# Designing a nanobody against toxin HigB-2

The target was toxin HigB-2 from Enterobacterales: MEYLEFIETSVFTRECKKLLTDDEYKEFQSYLLTDPEAGAVIVGTGGCRKIRWAKQDTGKSSGVRAIYYYYSTAGKLYLLLLYSKSEKDSLTNAEKAQLKAVVAGFKE

The starting nanobody, numbered sequentially along its chain: QVQLVESGGGLVQSGDSLRLSCTASGRISDFFAVGWYRQAPGKRRELVADILLVGLTSYADSVKGRFTISRDNTKDTVYLQMNSLKPEDTAVYYCNALGLNLKDQYWGKGTQVTVSS

Predicted starting complex, target first:
Amino acid sequence: MEYLEFIETSVFTRECKKLLTDDEYKEFQSYLLTDPEAGAVIVGTGGCRKIRWAKQDTGKSSGVRAIYYYYSTAGKLYLLLLYSKSEKDSLTNAEKAQLKAVVAGFKE
Amino acid sequence: QVQLVESGGGLVQSGDSLRLSCTASGRISDFFAVGWYRQAPGKRRELVADILLVGLTSYADSVKGRFTISRDNTKDTVYLQMNSLKPEDTAVYYCNALGLNLKDQYWGKGTQVTVSS
């Protein structure tokens, strides 16, 4: 992949400032640039992926979950949500359907 | 076309509680995020709390532990329970919703909260 446009929701941008340093976020972007399909596909979302991103090991459970959509034919990666594991464990079917509606809007 | 209507504001004393309500003309579950901002005189409008379509909540540091946001999809309403109010919480509180297209934002007209010492 020679070019990939990262597109953040305003919610993602806000949470990113709370949860990650600038350097940690740059490392995260570099990782996704290298392997945009690294996250596991979330069935029922129209192709959203979830990825765990670990901070530097400090001997405690740390890290964040990101939900994103990789629109490979458009060369775009939509960063939708960022949160800690303690905030949310899994998505309900209704929540997955709502993410599918978001993804549908990307395709027009 | 979407309208957001706030209610529940008023004048209270320090230490009191208030509950704000924001009712949408459409389905509240059809938004990516719904939440509360506030603006005190001479200050920027700031995020107080929001709730996302996936149920995640976020709070400003200044209100964390005192305020609780919740959503009732059957009433198309988002609530802000404000406990242990301080004079610094005095502001106009606005409901805001971000559409699923991630572009359209909708604002209510605001409700005044005044906390006397």

All structures and effects on binding described here were computed, and none was measured.

## 1. F32D and L53A

The binder's F32, in CDR1, rested against target residues T9, V11, L81 and V102, while L53 in CDR2 touched the target's Q98. Replacing them with aspartate and alanine was predicted to be very harmful. No reliable binding pose emerged. Both mutations removed hydrophobic bulk, and one brought a charge to a largely nonpolar patch, but their effects could not be separated here.

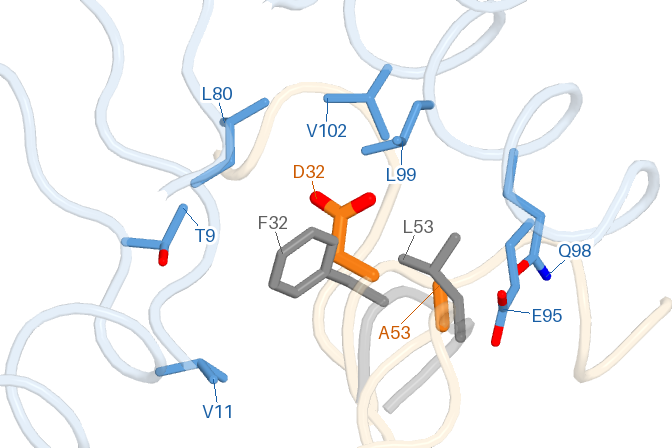
F32D and L53A near target V11, Q98 and V102, with old side chains in gray, new ones in orange and target residues in blue. In every panel, a dashed line is a polar contact in that particular model; the text counts only contacts that most of the models share.

## 2. L52F and V54T

In CDR2, L52 contacted the target's V11. V54 lay against target L81, K88, L91 and E95, with a backbone hydrogen bond to K88. The double mutant was expected to be a weaker binder. F52 additionally reached L81, while T54 kept the backbone bond but lost E95. A hydroxyl may have suited the leucine-lined site poorly, though the new ring could also have been responsible.

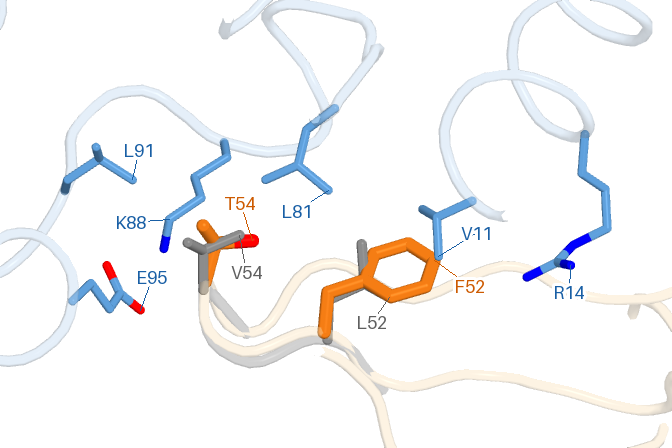
L52F and V54T with target V11, L81, K88, L91 and E95.

## 3. S29T

S29 in CDR1 formed a backbone hydrogen bond to the target's Q98. Threonine here was predicted to be neutral, and the parent sequence was retained. The bond persisted, as might be expected of an interaction that did not involve the binder's side chain.

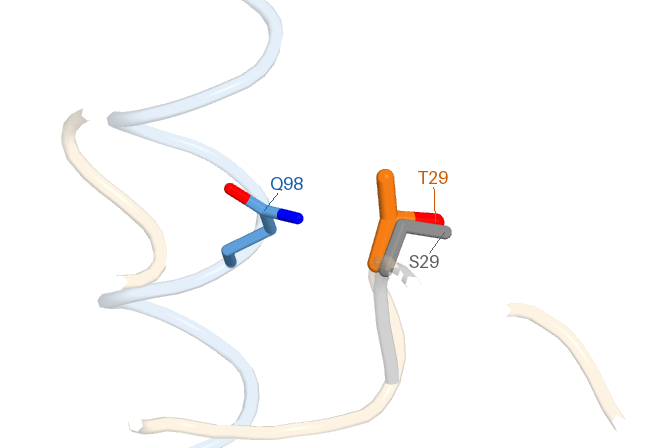
S29T beside target Q98.

## 4. S58N

The CDR2 residue S58 hydrogen-bonded to target E15 and K18. The prediction for asparagine was that it would be harmless, with no gain over the parent sequence. N58 lost those bonds and only grazed target R14 and E15, suggesting that the serine's bonds contributed little overall.

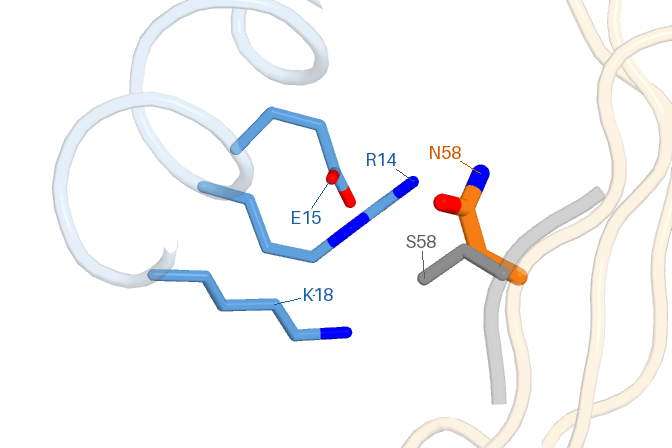
S58N with target R14, E15 and K18.

## 5. L53M and L100Y

The binder's L53 touched target Q98, and L100 in CDR3 touched target V102. With methionine and tyrosine in their places, the design was predicted to bind worse. M53 extended to L99 and V102, and Y100 added Q98, while the binder's V54 stopped resting against K88. The added contacts did not explain the decline, and neither mutation could be singled out.

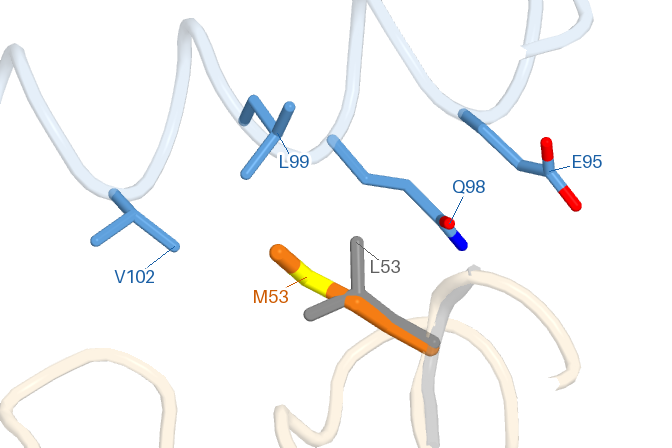
L53M among target E95, Q98, L99 and V102.

## 6. F32W

This design enlarged the binder's F32, which sat against target T9, V11, L81 and V102. The mutation was predicted to be deleterious. W32 kept L81 and V102 but traded T9 and V11 for L80 and L99, and the binder's S58 lost its hydrogen bond to K18. The bulkier ring probably fitted the patch less well.

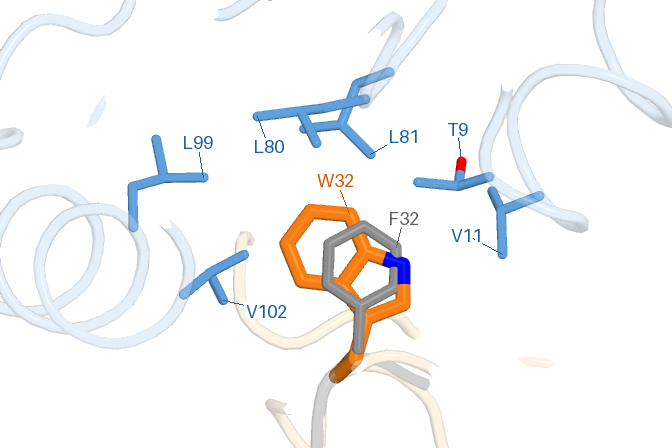
F32W with target T9, V11, L80, L81, L99 and V102.

## 7. F32D

Aspartate was now the only mutation, replacing the binder's ring against target T9, V11, L81 and V102. The result was expected to be a much weaker binder. D32 held only V11, touching it and hydrogen-bonding to its backbone, and the pose shifted. The binder's L53 and V54 found new contacts, but S58 lost its bonds to E15 and K18, and L102 left the target's V102. A short, charged side chain was likely a poor cover for this hydrophobic surface.

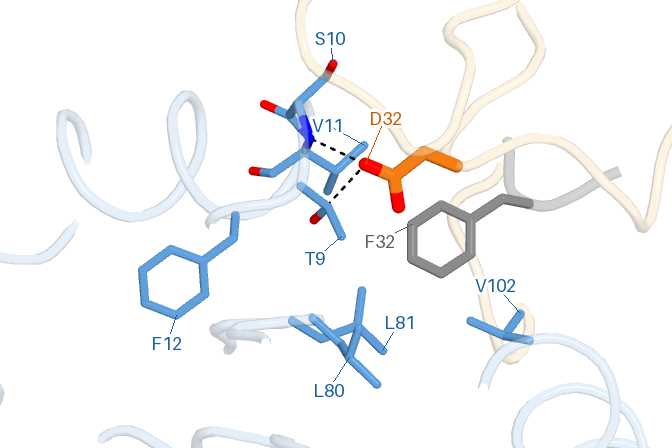
F32D near target T9, V11, L81 and V102.

## 8. L53Y and L102H

L53 in CDR2 contacted target Q98, and L102 in CDR3 lay against target T9, V102 and F106. Together, tyrosine and histidine were predicted to be strongly deleterious. The complex could not be modelled with confidence. Rigid, more polar rings may have been hard to accommodate in place of leucines, but this design did not show which mattered more.

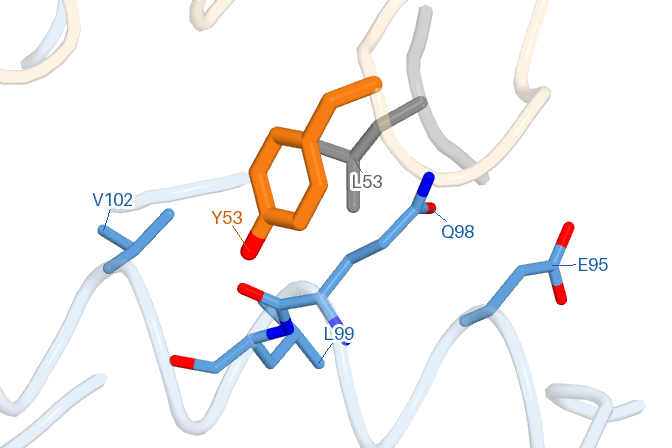
L53Y near target E95, Q98, L99 and V102.

## 9. V54T and L56S

The binder's V54 contacted target L81, K88, L91 and E95, and its CDR2 neighbor L56 contacted Y83, E87 and K88. Giving both positions hydroxyl side chains was predicted to make the nanobody bind far worse. There was no dependable pose to inspect. The pair plausibly stripped too much nonpolar surface from the loop.

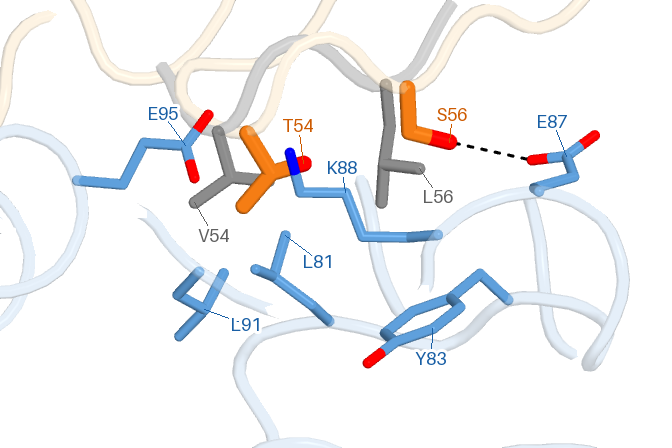
V54T and L56S with target L81, Y83, E87, K88 and L91.

## 10. S58D and L102F

On the binder, S58 hydrogen-bonded to target E15 and K18, while L102 touched target T9, V102 and F106. This pair of mutations was predicted to be harmful. D58 formed salt bridges with R14 and K18 but sat close to the likewise negative E15. F102 exchanged V102 for L80. Either charge repulsion or the altered packing could have outweighed the salt bridges.

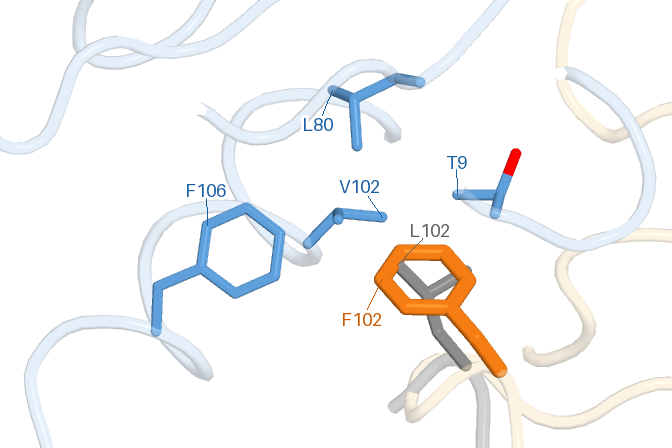
L102F with target T9, L80, V102 and F106.

## 11. A33V and G55S

A33 in CDR1 only brushed the target's V11, and G55 in CDR2 had similarly faint contact with target E95. Valine and serine were together predicted to be beneficial, and this design became the parent sequence.

V33 settled against V11, while S55 hydrogen-bonded to K88 and E95, including a backbone bond to E95. Nearby, the binder's F31 gained a backbone bond to Q98, L52 reached L81 and L53 reached E95. F32 lost V11, and V54 lost both L81 and its backbone bond to K88. Modest enlargements may have filled unused space, though the credit could not be divided.

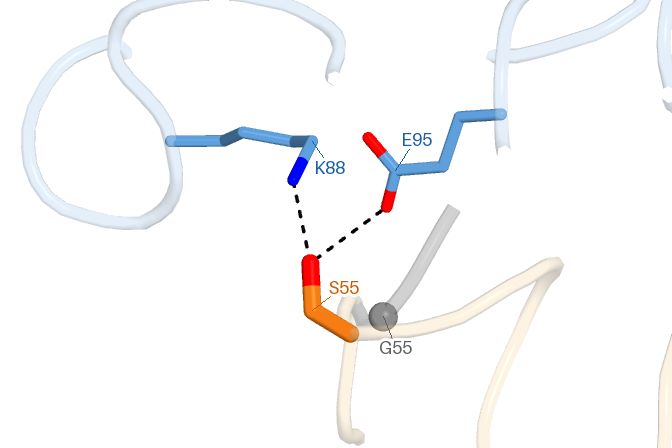
G55S beside target K88 and E95.

## 12. L52R

In the new parent sequence, L52 lay against target V11 and L81. The arginine variant was expected to be a stronger binder and was carried forward.

R52 kept both contacts, added the target's E15 and formed a salt bridge with E87, despite lying near the positive R14. Its long chain probably preserved the packing while bringing a charge within reach of acidic residues. The binder's F32 gained V11 and L80, and V54 recovered its backbone bond to K88. The F31–Q98 and S55–K88 bonds and L53's contact with E95 disappeared.

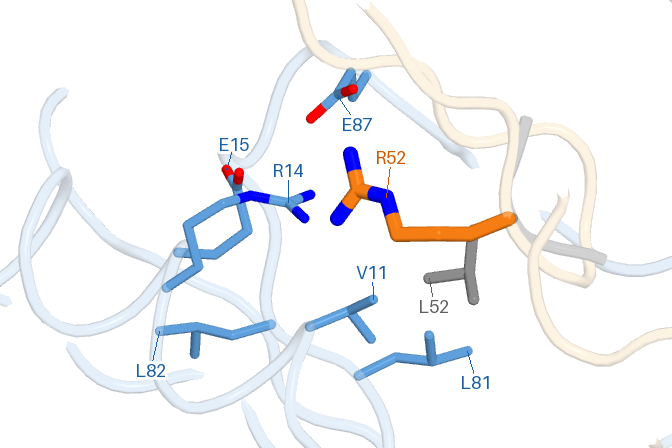
L52R among target V11, R14, E15, L81 and E87.

## 13. F32W

The binder's F32 now touched target T9, V11, L80, L81 and V102. Tryptophan in this background was predicted to bind worse than the parent sequence. W32 retained all those partners. The binder's R52 lost L81 but gained a salt bridge with E15, and L56 gained K88. These contacts offered no clear explanation, although both tryptophan designs were consistent with a site sized for phenylalanine.

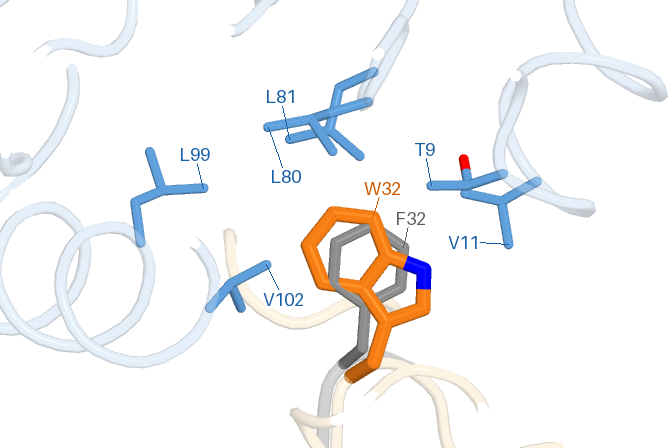
F32W with target T9, V11, L80, L81 and V102.

## 14. L56I and L100P

L56 in CDR2 rested on target L81, Y83 and E87, and L100 in CDR3 on target V102. Isoleucine and proline were predicted to be a deleterious combination. I56 touched Y83 and K88, while P100 scarcely reached V102. The binder's F31 and L53 gained contacts, but V54 lost L91 and its backbone bond to K88. Either the isoleucine's branching or the proline's backbone constraint may have disturbed the fit.

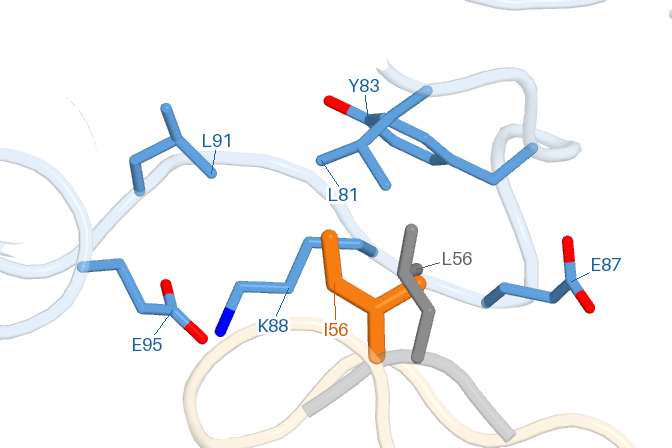
L56I near target L81, Y83, E87 and K88.

## 15. S29T

The binder's S29 still made its backbone hydrogen bond to target Q98. Threonine was again predicted to be harmless, and the parent sequence stayed unchanged. T29 made the same bond, and its extra methyl group apparently added nothing useful.

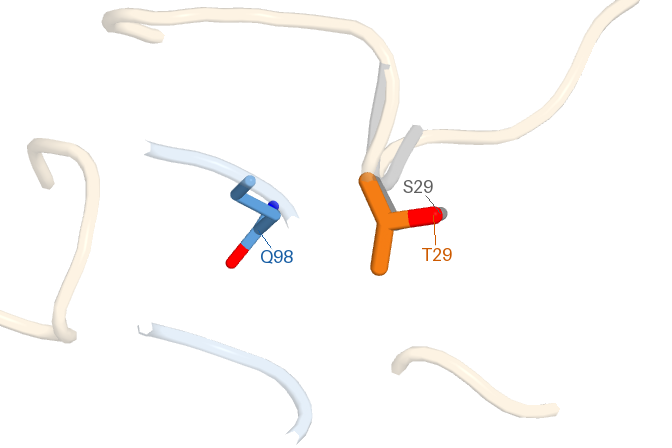
S29T next to target Q98.

## 16. L53Y

The binder's L53, by now against target Q98 and L99, was changed to tyrosine with no accompanying mutation. This was predicted to be severely harmful. As in design 8, no trustworthy pose was obtained. Tyrosine alone was therefore sufficient in this background, perhaps because its ring could not fit against the target helix.

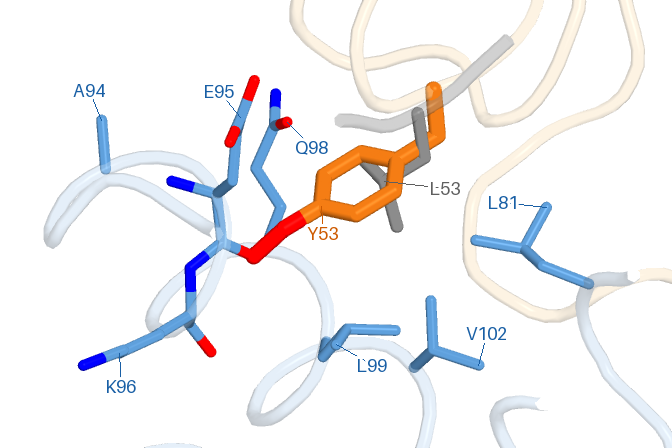
L53Y near target E95, Q98, L99 and V102.

## 17. L53D

Aspartate replaced the same binder leucine, which touched target Q98 and L99. The design was predicted to bind much worse. D53 kept only Q98. The binder's V54 picked up L81 and L99, F32 lost V11, and R52 moved its salt bridge from E87 to E15. Together with the tyrosine result, this suggested a site that needed both leucine's nonpolar character and its moderate size.

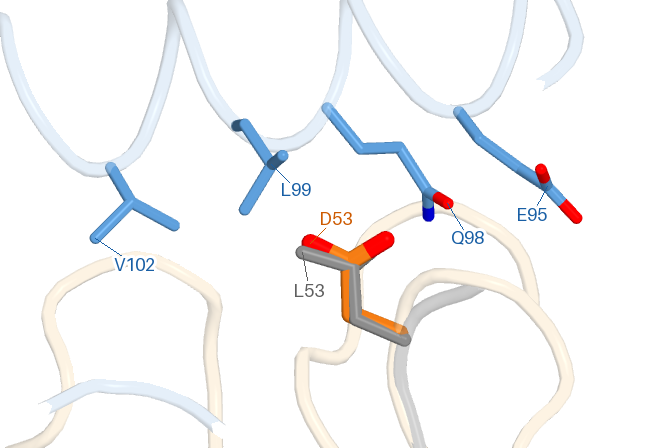
L53D with target E95, Q98, L99 and V102.

## 18. V54L

The binder's V54 touched target L91 and E95 and made a backbone hydrogen bond to K88. Lengthening it to leucine was predicted to be helpful, and the mutation entered the parent sequence.

L54 kept those interactions and also lay against L81 and K88, probably filling the hydrophobic recess more completely. The binder's R52 gave up L81 and switched its salt bridge from E87 to E15. S58 hydrogen-bonded to K18, and L100 gained Q98.

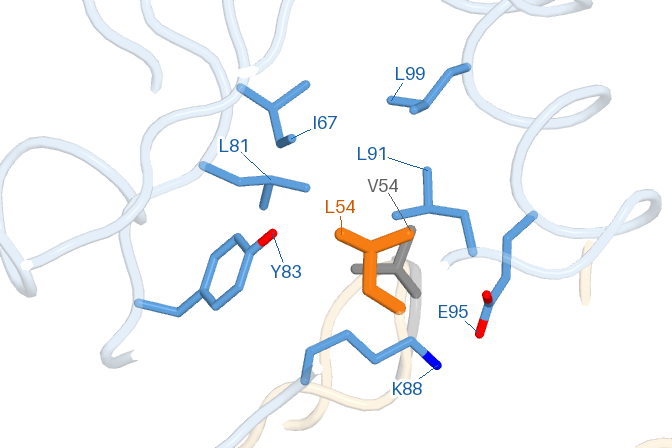
V54L among target L81, K88, L91 and E95.

## 19. S55N

In this parent sequence, the binder's S55 only skimmed target E95. Asparagine was predicted to be neutral and was not adopted. N55 made equally little contact, which probably explained the tolerance. Elsewhere, the binder's F32 regained V102, and R52 was no longer close to R14.

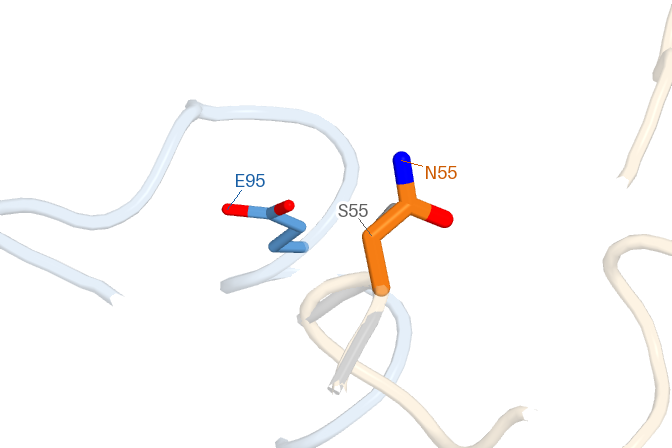
S55N beside target E95.

## The best design and what HigB-2 favored

Design 18 was the best overall. It carried A33V, L52R, V54L and G55S and was expected to be a far stronger binder than the starting nanobody.

Final sequence: QVQLVESGGGLVQSGDSLRLSCTASGRISDFFVVGWYRQAPGKRRELVADIRLLSLTSYADSVKGRFTISRDNTKDTVYLQMNSLKPEDTAVYYCNALGLNLKDQYWGKGTQVTVSS

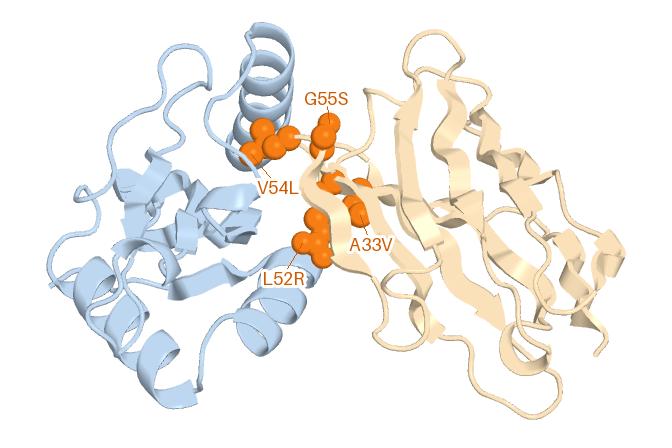
The final complex, with the target in pale blue, the binder in pale orange and side chains that differ from the start as orange spheres.

The predictions favored a closely fitted hydrophobic center. On the binder, this meant phenylalanine at 32 against target T9, V11, L80 and L81, leucine at 53 against Q98 and L99, and leucine over valine at 54 against L81, K88, L91 and E95. The binder's L56 covered target L81, Y83 and E87, and L100 and L102 met the helix bearing V102, although these leucines were only changed in pairs of mutations. V33 and S55 were favored jointly.

Around that center, the models favored complementary charges. Arginine at binder position 52 combined packing on target V11 with a salt bridge to a nearby glutamate, finally E15. The binder's D50 paired with target R14 and K103 with E108, but neither was varied. Positions 29, 55 and 58 tolerated the small polar swaps tested singly.

The predictions argued most strongly against aspartate at 32 or 53, tyrosine at 53, and hydroxyl side chains at 54 and 56 together. Tryptophan at 32 was also disfavored. Extra bulk was predicted to help only where it appeared to fill available space, and additional contacts alone did not guarantee a better design.